# Side chains at a nanobody interface with a bacterial cytoplasmic protein

Target, a cytoplasmic protein from bacteria: MSEAEGKEKLQMSMDPNNLYREDIFTDFKVGRIRQLTPVRVDGGPDKNRKLVFIGETQVRISTNDIIPVQCDIDARNLMEAIEKFPEAVHLQMDRMVKEAQELKRQSESRIIVPGK

Starting nanobody, numbered sequentially along the chain: QVQLVESGGGLVQPGGSLRLSCAASGSVFIFATMGWYRQAPGKQRELVAHISPTGSTKYADSVKGRFTISRDNAKNTVYLQMNSLKPEDTAVYYCNEKIEVGWGDPSWDPVEDNSWGQGTQVTVSS

All structures and outcomes described here were computed by a model, and none was measured in an experiment.

## The binder loops along the target's strands

The variant S52Y/G102M scored above the starting design and became the template. In the binder's CDR2, S52 had made no steady contact, whereas Y52 lay against target I61, S62 and T63. Nearby, binder T54 gained hydrogen bonds to the backbone of I61. In CDR3, M102 kept the glycine's backbone pairing with target Q58 but lost its hydrogen bond to T57. Better pairing with the target strand may have helped, although neither substitution could be credited alone.

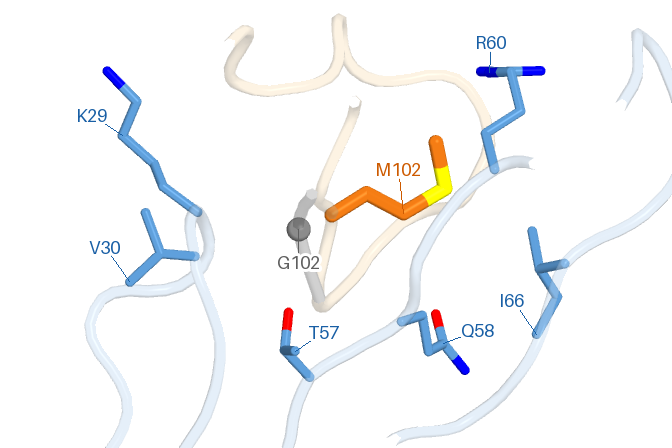
G102M with target K29, V30, T57, Q58, R60 and I66, showing the old side chain in gray, the new one in orange and the target's residues in blue. The close-ups each come from a single predicted structure, whose polar contacts are dashed; the text follows the consensus of the predictions, so the two can differ.

With V101N in CDR3, predicted affinity was lower. The valine had rested on target V30. Asparagine kept that contact and added hydrogen bonds to the V30 backbone and T57, while binder W103 lost its backbone bond to target K29. The new bonds perhaps failed to repay the cost of stripping water from an amide.

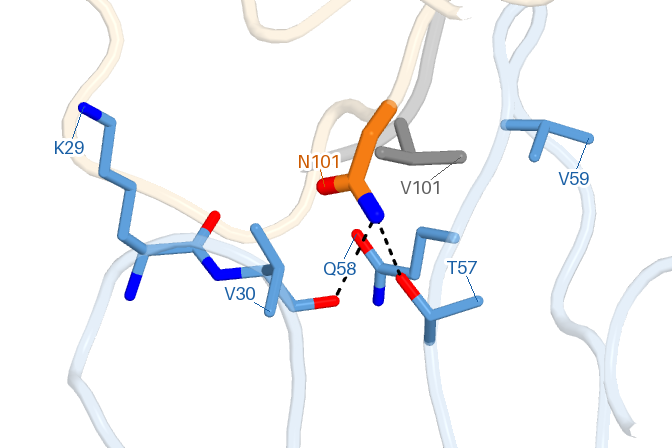
V101N near target V30, T57 and V59.

Y52V scored about level with the template. Valine only grazed target I61 and S62, and binder T54 lost its hydrogen bonds to I61. Neither the ring nor those bonds appeared essential.

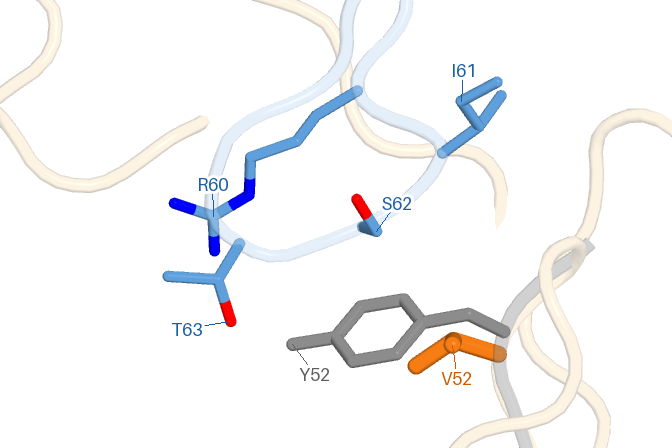
Y52V beside target I61, S62 and T63.

F31L/P53E scored below the template. In CDR1, F31 had sat against a hydrophobic patch formed by target I67 and the helix residues M93, M96 and V97. Leucine retained only V97 and touched I61 instead. In CDR2, E53 traded the proline's packing on target I61 for contact and hydrogen bonds with S62. Lost nonpolar contact at either position could have been responsible.

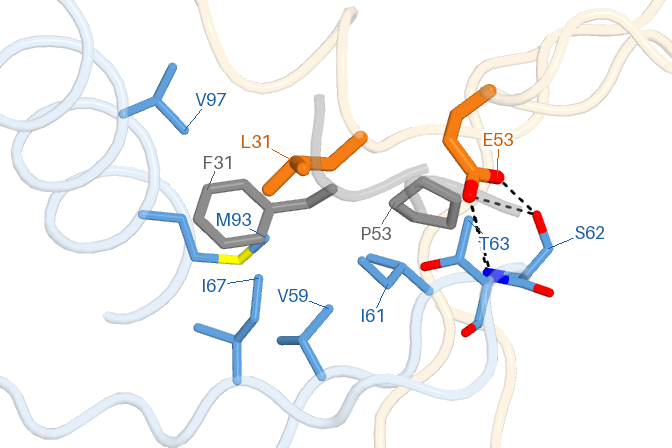
F31L/P53E with target I61, S62, I67, M93 and V97.

Predicted affinity was essentially unchanged by Y52E. The glutamate merely brushed target R60 through T63, with no salt bridge to the arginine, and binder T54 again lost its bonds to I61. Tolerance of a charge suggested that position 52 stayed largely exposed to water.

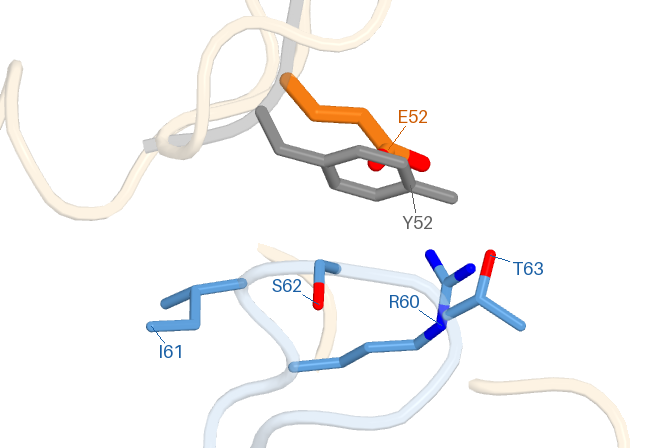
Y52E alongside target R60 through T63.

Y52L also scored on a par with the template. Of the tyrosine's target partners, leucine kept only S62, and the bonds from binder T54 to I61 disappeared once more, at no evident cost.

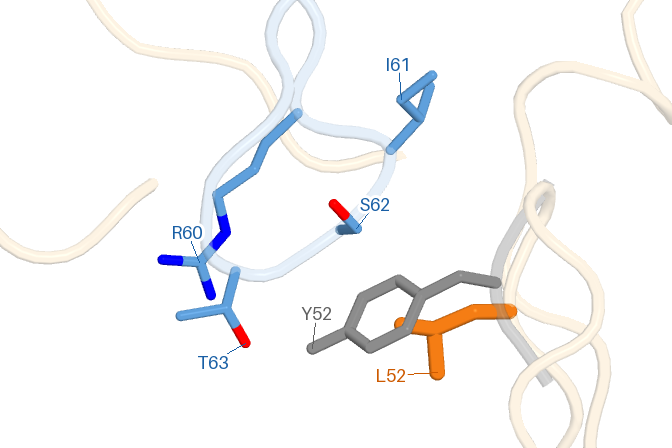
Y52L near target I61, S62 and T63.

For Y52F/P53L, predicted affinity was lower. F52 covered the same target residues as tyrosine and added R60, while L53 touched I61 as proline had. The contacts did not explain the decline. Proline restricts the backbone, so its removal might have loosened CDR2.

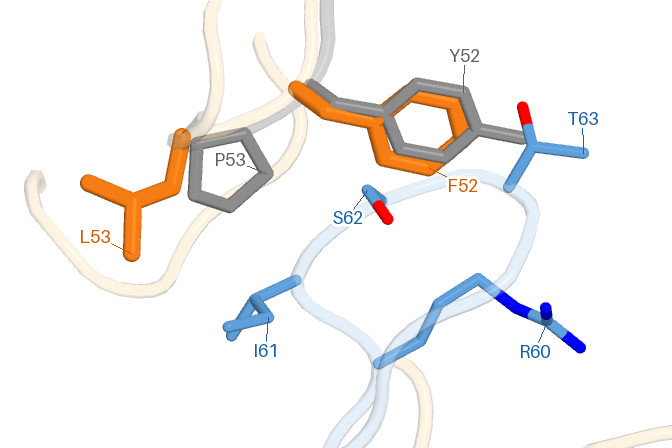
Y52F/P53L with target R60 through T63.

Y52F alone scored about the same as the template. The ring still lay on target I61, S62 and T63, so the hydroxyl seemed dispensable. By comparison, P53L was the likely cause of the preceding decline.

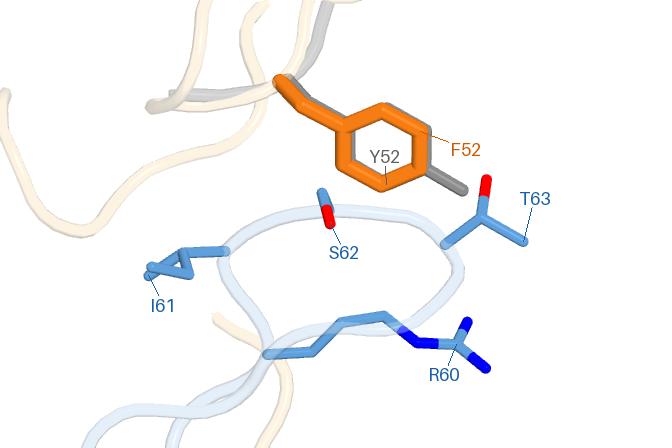
Y52F next to target I61, S62 and T63.

## CDR1 and the target helix

S27T left predicted affinity about where it had been. Both serine and threonine offered a hydroxyl to target D94, and the hydrogen bond persisted with the extra methyl group.

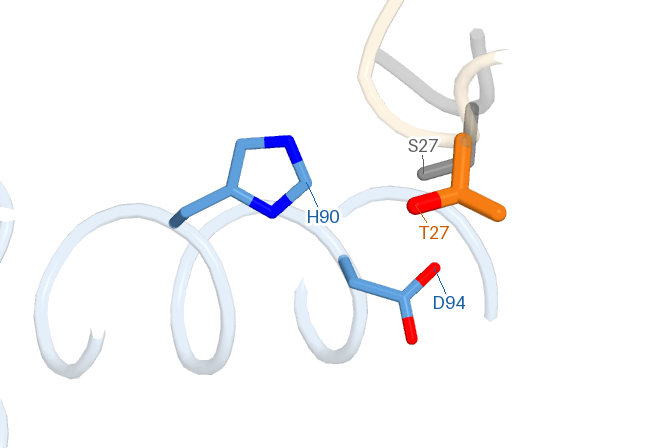
S27T near target H90 and D94.

F31E scored far below the template. Glutamate kept contact with target M93 but gave up I67, M96 and V97, and its negative charge lay close to that of target D94. The substitution probably paid twice, through lost hydrophobic packing and through repulsion.

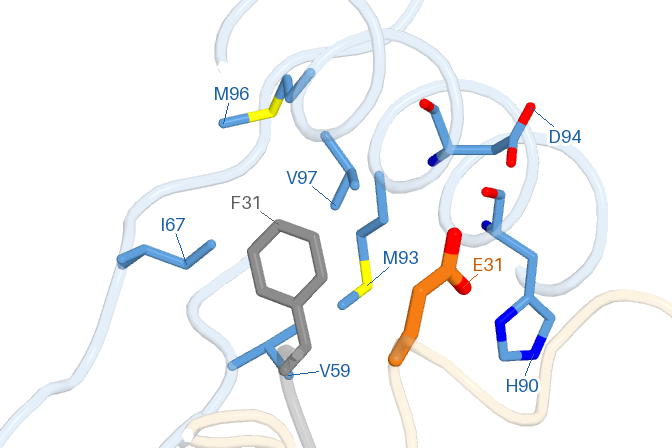
F31E among target I67, M93, D94, M96 and V97.

## CDR3, CDR2 and the target's loop and strands

With W103F/W108S, both in CDR3, predicted affinity barely moved. W103 had paired with the backbone of target K29 and spread its rings over G31, R32, E56, T57 and Q58. Phenylalanine kept the backbone bond and the packing on G31, R32 and T57, so a smaller aromatic appeared sufficient. S108 gave up the tryptophan's contact with target F28 and found no steady replacement.

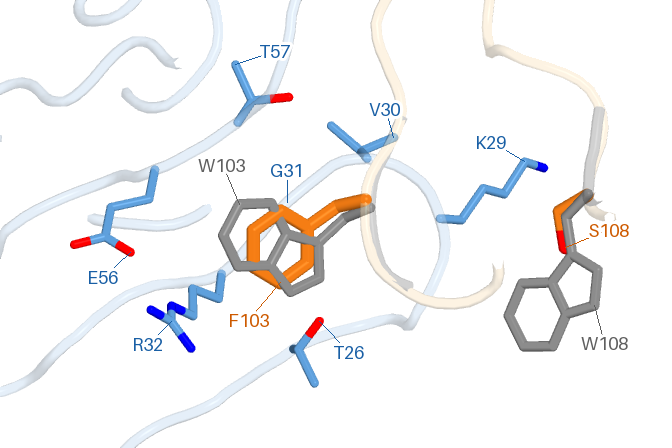
W103F/W108S with target K29, G31, R32, E56 and T57.

T54F/E100M scored below the template. In CDR2, F54 touched target I61 and D65 but lacked the threonine's hydrogen bonds to I61. In CDR3, M100 preserved the backbone pairing with target R60 but lost the glutamate's packing and salt bridge there. The T54 bonds had vanished harmlessly in earlier variants, which made the salt bridge a plausible suspect, though the bulk of F54 could also have mattered.

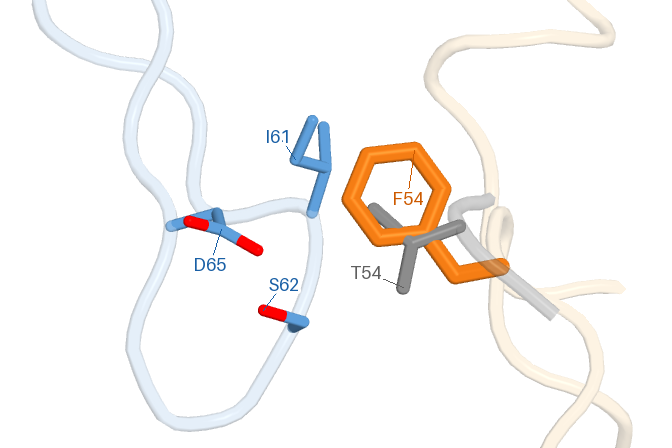
T54F near target I61, S62 and D65.

Predicted affinity was far lower with W103T. Threonine touched target F28, K29 and G31, but lost the backbone bond to K29 and all packing on R32, E56, T57 and Q58. Since phenylalanine had been tolerated, the site seemed to need a broad, flat ring, which can lie closely over a glycine such as target G31.

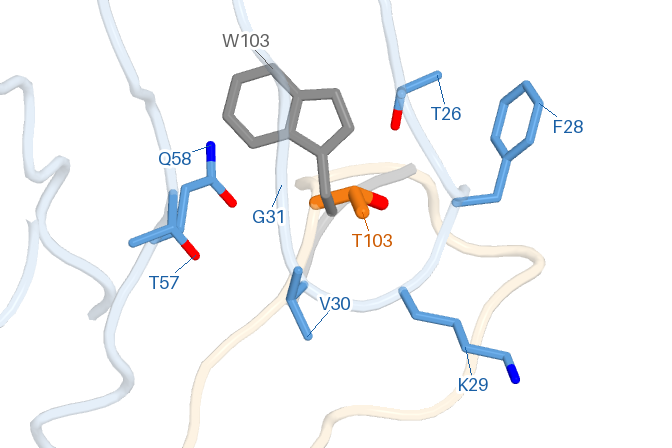
W103T with target F28, K29, G31, T57 and Q58.

## The hydrophobic surface between helix and strands

F31L/E100N scored below the template. L31 reached target M93 and V97 but not I67 or M96. N100 held the backbone pairing with target R60, yet the neutral amide lost both the salt bridge and the packing. F31L and removal of the charge at 100 had each appeared in an earlier lower-scoring variant, but neither was tested alone.

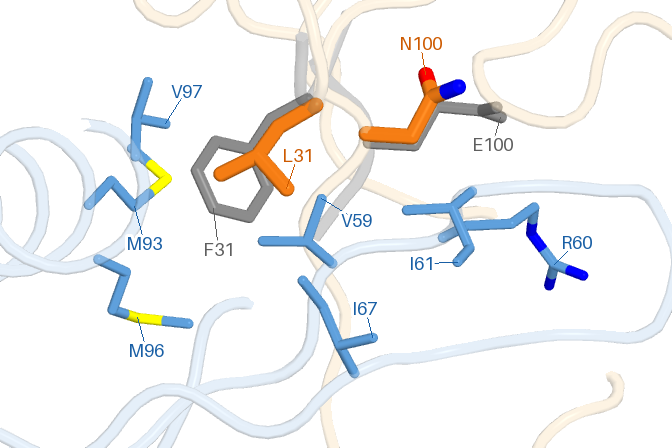
F31L/E100N with target R60, I67, M93, M96 and V97.

F31I made no clear difference to predicted affinity. Isoleucine lost target M96 but retained I67, M93 and V97, and binder V28 gained contact with V97. Position 31 therefore did not appear to require a ring. Reaching I67 may have been what mattered, since both leucine variants and the glutamate had missed it.

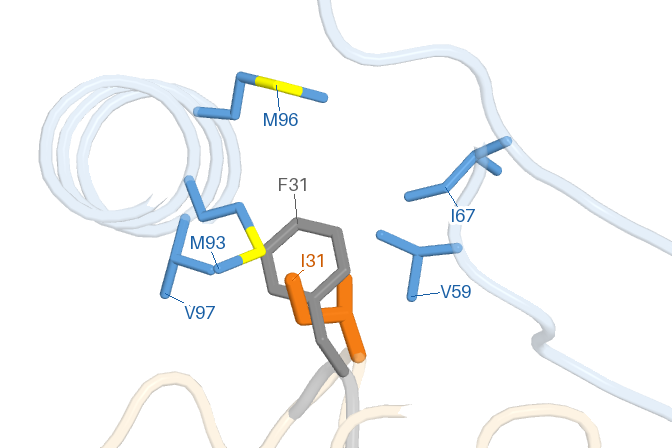
F31I against target I67, M93, M96 and V97.

V101F scored above the template and took its place. Whereas valine had rested on target V30, phenylalanine reached T57 and V59 on the strand and V89 and M93 on the helix. Binder I99 also gained contact with V59. The ring probably filled a largely nonpolar space between strand and helix that valine and asparagine had left open.

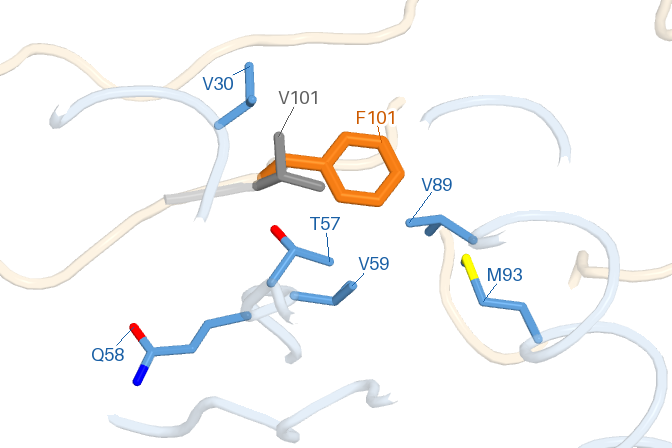
V101F with target V30, T57, V59, V89 and M93.

Against this new template, predicted affinity was lower for F101I/D109N. Isoleucine fell back onto target V30 and lost all of the ring's partners, and binder I99 lost its contact with V59. Position 109 made no steady contact as either aspartate or asparagine. Removal of the ring was thus the likelier cause, suggesting that position 101 needed reach as well as hydrophobicity.

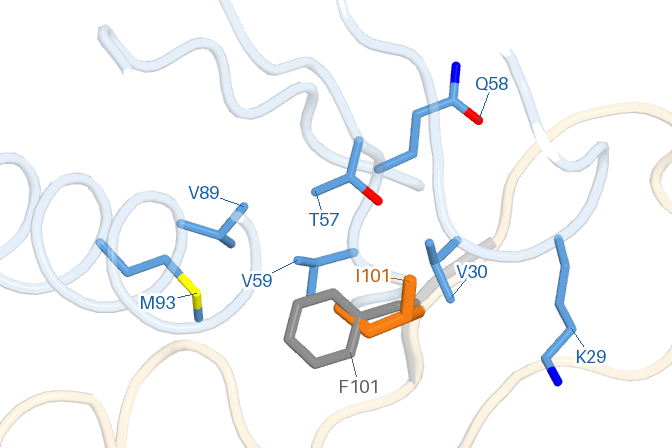
F101I with target V30, T57, V59, V89 and M93.

## The C-terminal side of CDR3

W108S/D113E scored above the template and was carried forward. S108 again abandoned the contact with target F28. Binder D113 had bonded to target H90 in the starting design but had no steady partner in the template, and the longer E113 restored that hydrogen bond. Extra reach toward the helix was a plausible source of the gain, but the two substitutions were not separated.

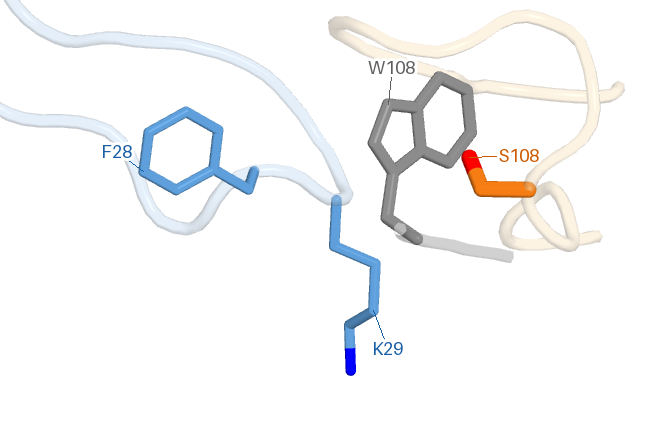
W108S near target F28 and K29.

## The whole interface

The best design overall carried S52Y/V101F/G102M/W108S/D113E. It scored far above the starting nanobody, and its interface was predicted with confidence.

Final sequence: QVQLVESGGGLVQPGGSLRLSCAASGSVFIFATMGWYRQAPGKQRELVAHIYPTGSTKYADSVKGRFTISRDNAKNTVYLQMNSLKPEDTAVYYCNEKIEFMWGDPSSDPVEENSWGQGTQVTVSS

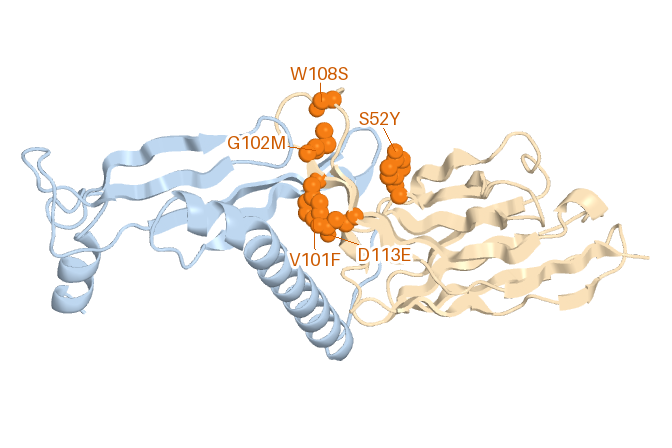
The final complex, with the target in pale blue, the binder in pale orange and the side chains that differ from the start as orange spheres.

The predictions favored hydrophobic coverage of the surface where the target's helix met its strands. Binder position 31 did best with phenylalanine or isoleucine against target I67, M93 and V97, and position 101 with phenylalanine reaching target V59, V89 and M93. Position 103 called for an aromatic ring over target G31, R32 and T57.

Around these anchors, binder residues 100, 102 and 103 paired with the backbone of target R60, Q58 and K29. The predictions supported keeping proline at 53 and, less certainly because they were tested only in double substitutions, threonine at 54 and glutamates at 100 and 113, facing target R60 and H90 respectively. Position 52 accepted varied side chains, and position 108 did not need its tryptophan.

The choices to avoid, by these predictions, were a negative charge at binder position 31 near target D94, a small side chain in place of the ring at 103, and a short or polar residue at 101. Added hydrogen bonds were no guarantee of higher predicted affinity, particularly where they replaced nonpolar packing.